# Mutating a nanobody against a DUF1735 domain-containing protein

The target was a DUF1735 domain-containing protein from Bacteroidota.

Target sequence: MAITLWSACKKDYPVDEDGLLITSRTECYVSNFELLGTDYVTVRTKAAVIDTLAQTIRVEVFNGTDLKNLYPQFSLITDAKLDPKIVGKVDFSNLASPKVWTVVSGNRQVRKPYTVYITVQPR

Starting nanobody, numbered sequentially rather than by an antibody scheme: QVQLQESGGGLVQPGGSLRLSCAASGFTFSDYSMSWVRQAPGEGREWVSDIFWDGAMTFYADSVKGRFTIARDNVKNTLYLLMDSLKSDDTAVYYCARIYRGRSLGSLSSIDHWGQGTQVTVSS

Modelled complex:
């Protein structure tokens, strides 16, 4: 018997400014980072390297990737969210200026910035 | 009225790939987080993956991590599931589902509308 108890246990938790449930979770990390092209196929040559201590994400992309038109995806720990929000495509073409997104825990009290470093596979 | 119509299912060999699509209509697609859920014969429904309304936050069941990719096109009002390295255990009816706005991800109880499903069969 599968019981969906997690939704039933959150009776009095408020919602945040994005309409997302605020919970008691303090965990604050990225578990996966994907980059998709406009065809929604990965442009990564291999899985992203995520260092939760250093709070860095390192991604190698195929040579010839259109860096101006990418869809990044963050898989986060349960109930966490990103700040700022990502709406649509992101331009990663300035490799010398890495982008930063902050992971915000389920209780909204723990904030950890993650820096995304992109390298292009050699020819 | 809210409608979710899945397509792209079929028969595939182990190790193969499929791309599922879900056409959404009758609501503002970009306001809602979306889910894929599957049901194997004789089993309960098993959550597979969620994608936040913005397309940037994704979550996966442990059984599919690294093999499945969820994506959405908020211009075409379409949800996708790209399935790679398919195994016989992935055989199921796959449902597109809408998550009630502002609810927790990764929970079947957060789903307020279901599609009709598309069959995926992985067999040699």
């Amino acid at each position: 018997m599968a019981i969906t108890l997690w939704s039933a246990c959150k009776k009095d938790y408020p919602v945040d400014e994005d309409g997302l449930l605020i919970t008691s979770r303090t965990e604050c990390y990225v578990s996966n980072f994907e980059l998709l092209g406009t065809d929604y196929v990965t442009v990564r040559t291999k899985a992203a390297v995520i260092d939760t201590l250093a709070q860095t994400i390192r991604v190698e992309v195929f040579n010839g990737t259109d860096l101006k038109n990418l869809y990044p995806q963050f898989s986060l720990i349960t109930d966490a969210k990103l700040d700022p929000k990502i709406v649509g495509k992101v331009d990663f073409s300035n490799l010398a200026s890495p982008k930063v997104w902050t992971v915000v825990s389920g209780n909204r009290q723990v904030r950890k910035p993650y820096t995304v470093y992109i390298t292009v596979q050699p020819r | 009225q809210v409608q979710l119509q899945e397509s792209g299912g079929g028969l595939v060999q182990p190790g193969g790939s499929l791309r599922l699509s879900c056409a959404a209509s009758g609501f503002t697609f970009s306001d809602y987080s979306m889910s894929w859920v599957r049901q194997a014969p004789g089993e309960g429904r098993e959550w597979v993956s969620d994608i936040f309304w913005d397309g940037a936050m994704t979550f996966y069941a442990d059984s599919v991590k690294g093999r499945f990719t969820i994506a959405r096109d908020n211009v075409k009002n379409t949800l996708y599931l790209l399935m790679d390295s398919l195994k016989s255990d992935d055989t199921a009816v796959y449902y597109c589902a809408r998550i009630y706005r502002g609810r927790s991800l990764g929970s079947l109880s957060s789903i307020d509308h279901w599609g009709q499903g598309t069959q995926v069969t992985v067999s040699s």

All structures and binding outcomes here were computed predictions, not measurements.

## F52I, S104F and L108D

In the starting nanobody, the first baseline, CDR2 Phe52 rested against target Leu20. In CDR3, Ser104 grazed target Leu21 and Asp79, while Leu108 had no consistent contact. Versus the baseline, the triple mutant was predicted to bind worse and was dropped. It could not be placed reliably on the target, leaving the cause unresolved.

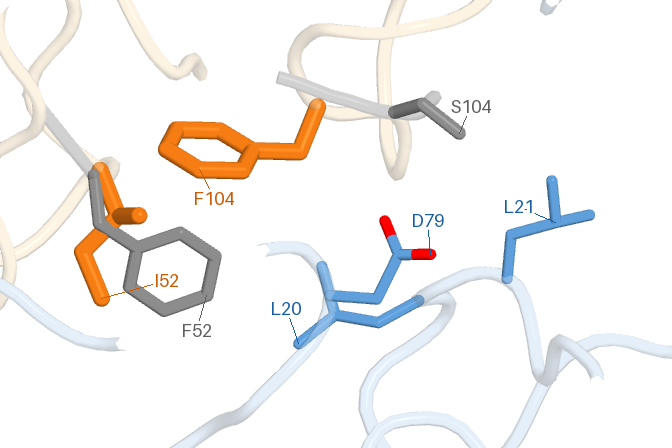
S104F and F52I overlaid on the baseline pose near target Leu20, Leu21 and Asp79, with old side chains gray, new ones orange and target residues blue. Dashes in these pictures mark polar contacts in a single prediction; the text goes by what most predictions agree on, which may be fewer bonds.

## M57I

CDR2 Met57 lay against target Leu76, Lys81 and Leu82. The prediction marked M57I as affinity-enhancing, and it entered the baseline. Ile57 kept both leucine contacts but left the lysine. A branched, less flexible side chain may fit this hydrophobic patch while giving up less freedom of motion.

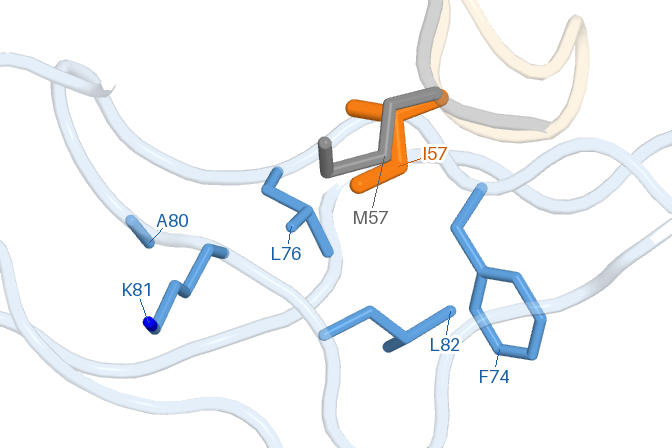
M57I beside target Leu76, Lys81 and Leu82.

## W53L, T58S and R103Q

Nanobody Trp53 touched target Leu20, and CDR3 Arg103 touched target Tyr13. CDR2 Thr58 lay against target Gln73, paired its backbone with Phe74 and hydrogen-bonded to Ser75. Following the three mutations, predicted binding was greatly reduced, so the baseline stood. No dependable pose emerged, and the loss could not be traced to one mutation.

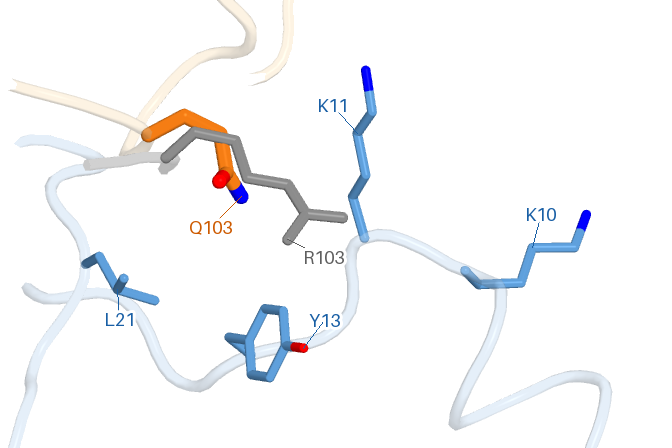
R103Q overlaid on the baseline pose near target Lys10, Lys11, Tyr13 and Leu21.

## F59T

CDR2 Phe59 leaned on target Leu76. The computed effect of F59T on binding was favorable, and the mutation was kept. Thr59 only brushed target Ser75, so the contacts did not explain the gain, although the ring appeared dispensable.

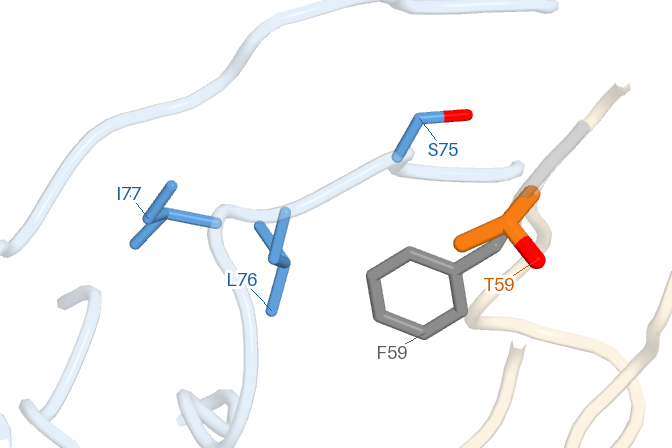
F59T beside target Ser75, Leu76 and Ile77.

## F52R

Nanobody Phe52 now made only glancing contact with target Leu20. Versus the baseline, F52R was predicted to bind better and was carried forward. Arg52 sat more fully against that leucine. Arginine's flexible hydrocarbon stem may follow a nonpolar surface more easily than a rigid ring, while its charged tip stays solvated.

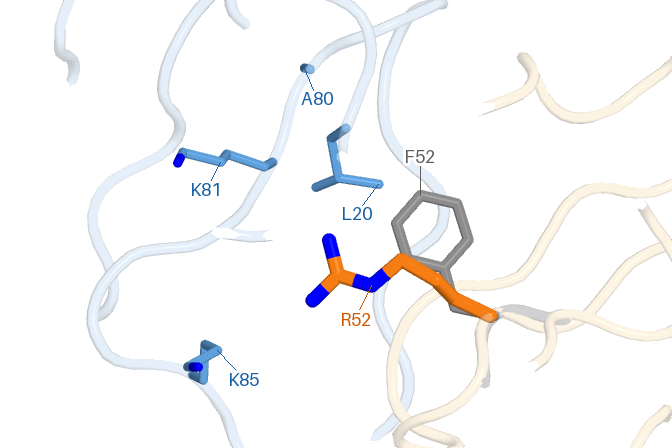
F52R with target Leu20, Ala80, Lys81 and Lys85.

## R101Q

CDR3 Arg101 only just reached target Asp18. R101Q was classed as strongly affinity-reducing in the prediction and was discarded. The mutant had no reliable pose. Losing a positive charge near the aspartate may have mattered, since electrostatic attraction does not require close packing.

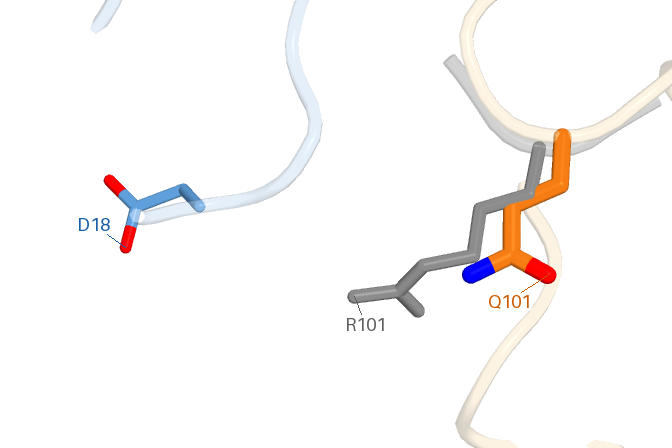
R101Q overlaid on the baseline pose near target Asp18.

## W53D, A56V and T58E

In CDR2, Trp53 contacted target Leu20, Ala56 touched target Ile86 and shared a backbone hydrogen bond with Phe74, and Thr58 held the target strand from Gln73 to Ser75. Following these mutations, modelled binding was reduced, and none was kept.

Val56 and Glu58 preserved the backbone pairing and added contacts with target Phe74, but Asp53 disengaged. In the framework, Asp73 lost its packing against target Tyr40, as did nanobody Leu82 against target Val41. These losses may have outweighed the local gains.

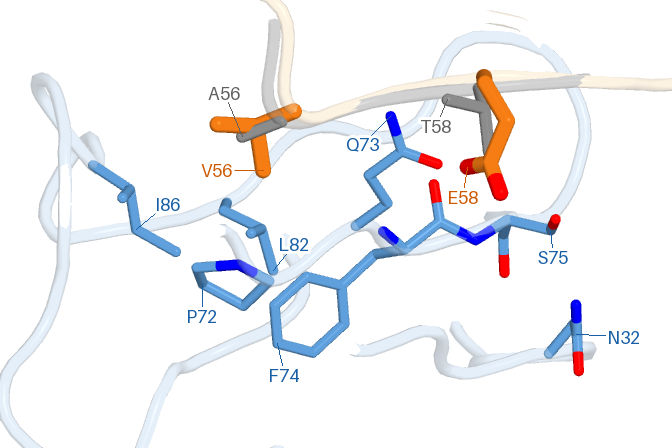
T58E and A56V near target Gln73, Phe74, Ser75 and Ile86.

## A56W, T59N and G102V

Nanobody Ala56 met target Phe74 and Ile86. Nanobody Thr59 skimmed target Ser75, and CDR3 Gly102 skimmed target Gly19 and Leu21. The predicted effect on binding was highly detrimental, leaving the baseline unchanged.

Trp56 kept the backbone pairing, spread over target Tyr71, Ile86 and Gly88, and hydrogen-bonded to the Ile86 backbone. Asn59 stayed peripheral, Val102 lost contact, and nanobody Ser104 lost a hydrogen bond to target Asp79. Added bulk at 56 or 102 may have disturbed the loops' fit.

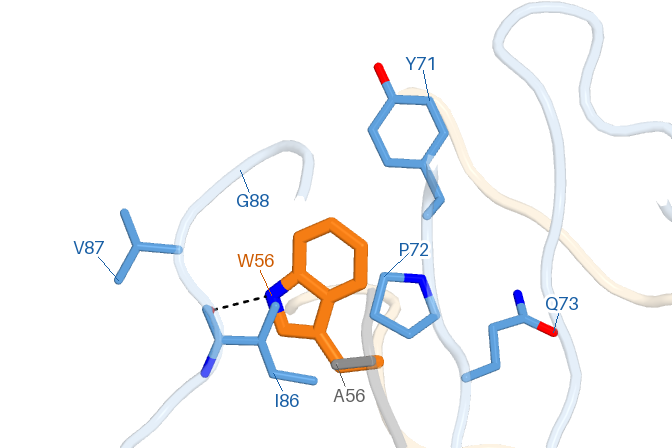
A56W near target Tyr71, Ile86 and Gly88.

## T58N

Nanobody Thr58 rested on target Gln73 and hydrogen-bonded to Phe74 and Ser75. Versus the baseline, T58N was predicted to bind about equally well, and threonine stayed. Asn58 retained the backbone pairing and hydrogen-bonded to target Gln73 and Ser75, suggesting that another small, neutral polar residue could do the same job.

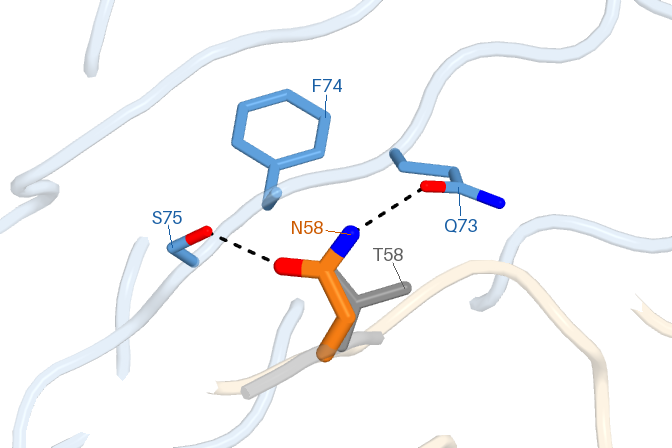
T58N along target Gln73, Phe74 and Ser75.

## T59F and Y100P

Nanobody Thr59 lightly touched target Ser75, while CDR3 Tyr100 had no persistent contact. The pair was predicted to be affinity-enhancing and joined the baseline.

The restored Phe59 met target Leu76 again. Pro100 made no lasting contact, but its neighbors Arg101 and Gly102 gained hydrogen bonds to the backbones of target Asp18 and Gly19, respectively, while nanobody Ser104 lost its bond to target Asp79. Proline may have steadied a useful loop shape, though it was never tested alone.

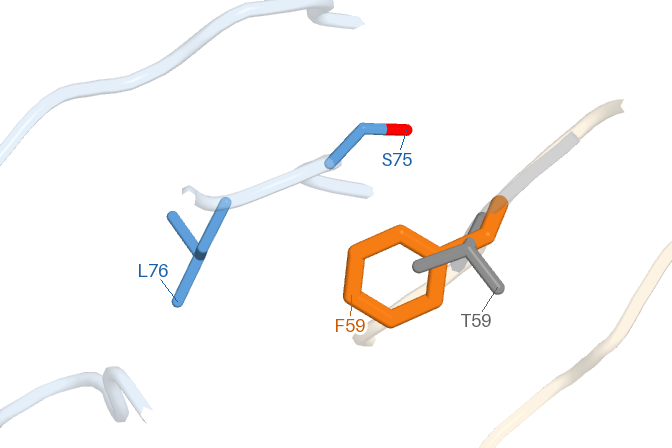
T59F beside target Ser75 and Leu76.

## T58D

Nanobody Thr58 still held target Gln73, Phe74 and Ser75. Following T58D, predicted binding fell sharply, and threonine was retained. No trustworthy pose was found. Because similarly sized asparagine had been tolerated, the likely problem was a negative charge, costly to strip of water, held close to the paired strands.

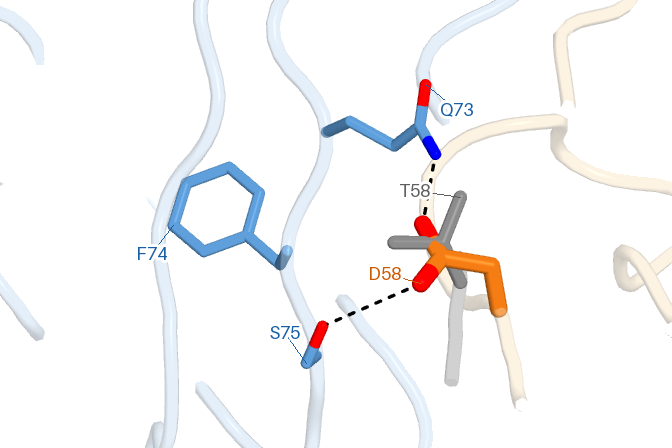
T58D with target Gln73, Phe74 and Ser75.

## D31N, D54E and L105F

Neither CDR1 Asp31 nor CDR3 Leu105 consistently touched the target, and CDR2 Asp54 only grazed target Ile86. The combined effect on predicted binding was favorable, and all three mutations were kept.

Asn31 remained out of contact and Glu54 remained marginal, but Phe105 settled against target Leu20. Nanobody Trp53 and Arg101 gained packing against target Asp18 and Gly19, respectively. Better coverage of this target loop plausibly helped, although no mutation could be credited individually.

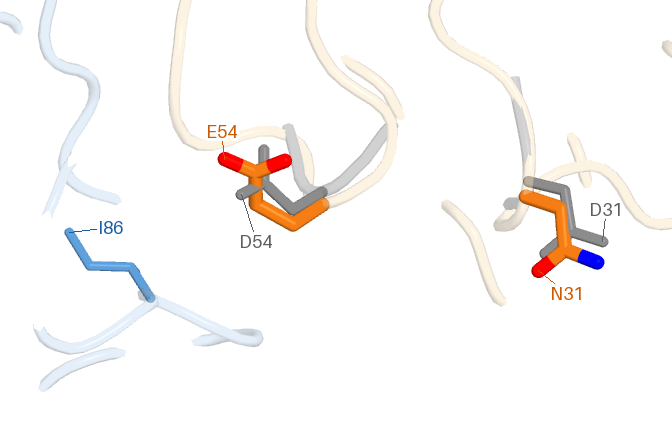
D54E and D31N, with target Ile86.

## E54D and I57R

In CDR2, Glu54 brushed target Ile86, and Ile57 nestled against target Leu76 and Leu82. Versus the baseline, the double mutant was predicted to bind far worse and was dropped. Its placement was uncertain. Since earlier baselines had tolerated Asp54, a charge entering the leucine patch was the likelier cause.

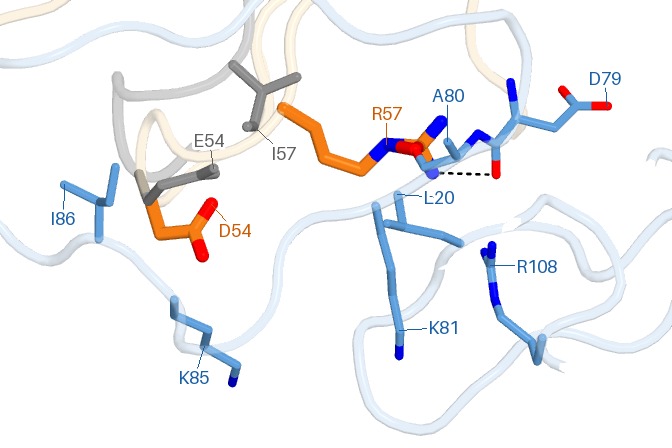
I57R and E54D near target Leu20, Lys81, Lys85 and Ile86.

## R52Y, R101Y and G102M

Nanobody Arg52 lay on target Leu20. In CDR3, Arg101 bonded to the backbone of target Asp18 and touched Gly19, whose backbone paired with nanobody Gly102. The prediction rated the trio strongly affinity-reducing, so the baseline held.

Tyr52 and Tyr101 kept the packing and Met102 reached target Val15, but both hydrogen bonds vanished, as did the contact of nanobody Phe105 with target Leu20. Renewed contacts from nanobody Phe59 and Ser104 to target Leu76 and Asp79 apparently could not compensate.

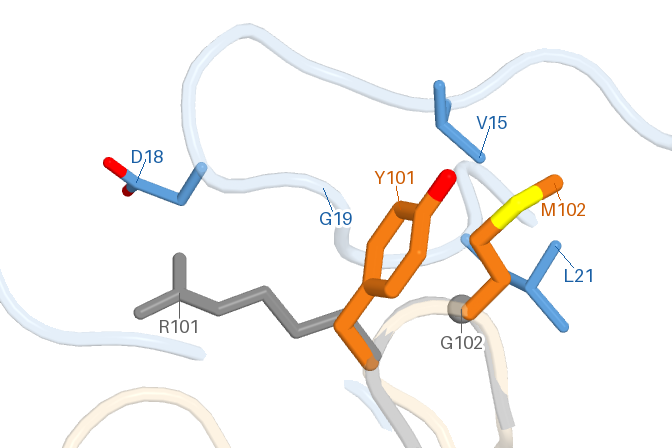
G102M and R101Y near target Val15, Asp18, Gly19 and Leu21.

## R52V, A56Q and T58N

In CDR2, Arg52 contacted target Leu20, Ala56 met target Phe74 and Ile86, and Thr58 ran along target Gln73 to Ser75. Following these mutations, computed binding was much reduced, and they were discarded.

Gln56 and Asn58 kept the backbone pairing, but Val52 scarcely reached the leucine. Among other shifts, nanobody Trp53 traded target Asp18 for Gly19, and nanobody Arg101 and Leu82 lost packing contacts. With T58N neutral on an earlier baseline, suspicion fell on the shorter residue at 52 or the larger one at 56.

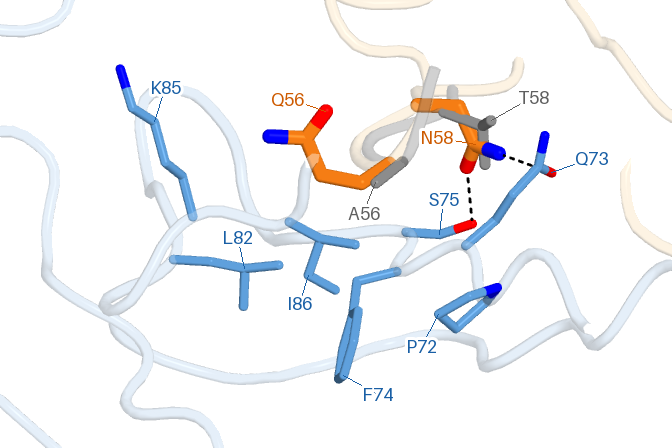
T58N and A56Q near target Gln73, Phe74, Ser75 and Ile86.

## S104D

CDR3 Ser104 made faint contact with target Leu21. The predicted effect of S104D on binding was roughly neutral, and serine stayed. Asp104 sat near the like charge of target Asp79. Water may have screened the repulsion at this loosely engaged position.

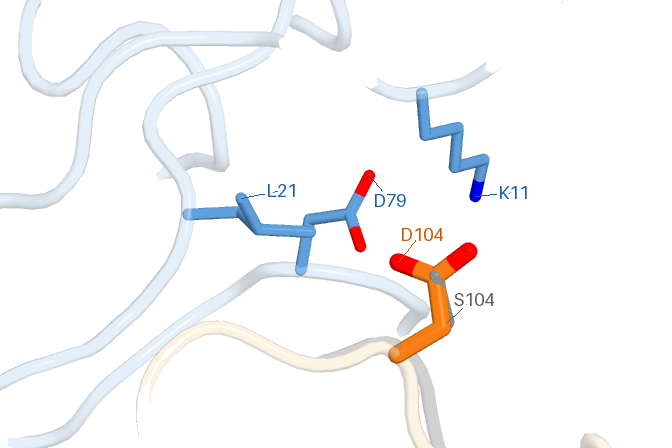
S104D near target Lys11, Leu21 and Asp79.

## T58Y

Nanobody Thr58 lay against target Gln73 and bonded to Phe74 and Ser75. Versus the baseline, T58Y was predicted to bind worse and was not kept.

Tyr58 preserved the backbone bonds and reached target Asn32 and Glu34, while nanobody Gly55 gained a bond to target Gln73. However, the side-chain bond to target Ser75 disappeared, and framework Leu82 left target Val41. Accommodating the ring may have shifted the nanobody unfavorably.

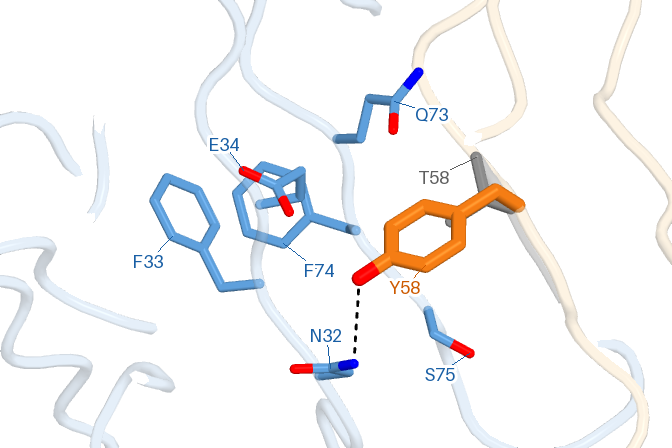
T58Y near target Asn32, Glu34 and Gln73 to Ser75.

## The final design

The best design carried D31N, F52R, D54E, M57I, Y100P and L105F, with position 59 back at phenylalanine. It was predicted to bind far better than the start, with a confidently modelled interface.

Final sequence: QVQLQESGGGLVQPGGSLRLSCAASGFTFSNYSMSWVRQAPGEGREWVSDIRWEGAITFYADSVKGRFTIARDNVKNTLYLLMDSLKSDDTAVYYCARIPRGRSFGSLSSIDHWGQGTQVTVSS

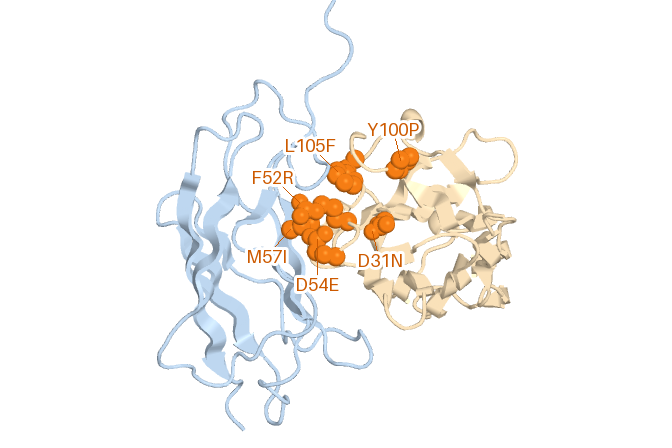
The final complex, with the target pale blue, the nanobody pale orange and side chains that differ from the start as orange spheres.

## What the predictions favored

The predictions favored a CDR2 backbone paired with target Phe74 through positions 56 and 58. Small Ala56 and a compact, neutral polar residue at 58, threonine or asparagine, suited this pairing, with hydrophobic Ile57 against target Leu76 and Leu82.

At the target loop from Asp18 to Leu20, they favored long or aromatic side chains around the leucine, supplied by nanobody Arg52, Trp53 and Phe105. CDR3 Arg101 and Gly102 bonded to the loop's backbone, perhaps helped by Pro100.

The unmutated framework also took part, notably Ala71, Asp73 and Tyr80 around target Tyr40, Thr69 against target Leu36, and nanobody Leu82 against target Val41.

The clearest things to avoid in the nanobody were aspartate or tyrosine at 58 and glutamine at 101. Combined mutants also cautioned, less conclusively, against charge at 57, bulk at 56 or 102, and smaller residues at 52 or 53. Extra contacts at one position often failed to improve predicted binding when others were lost across the interface.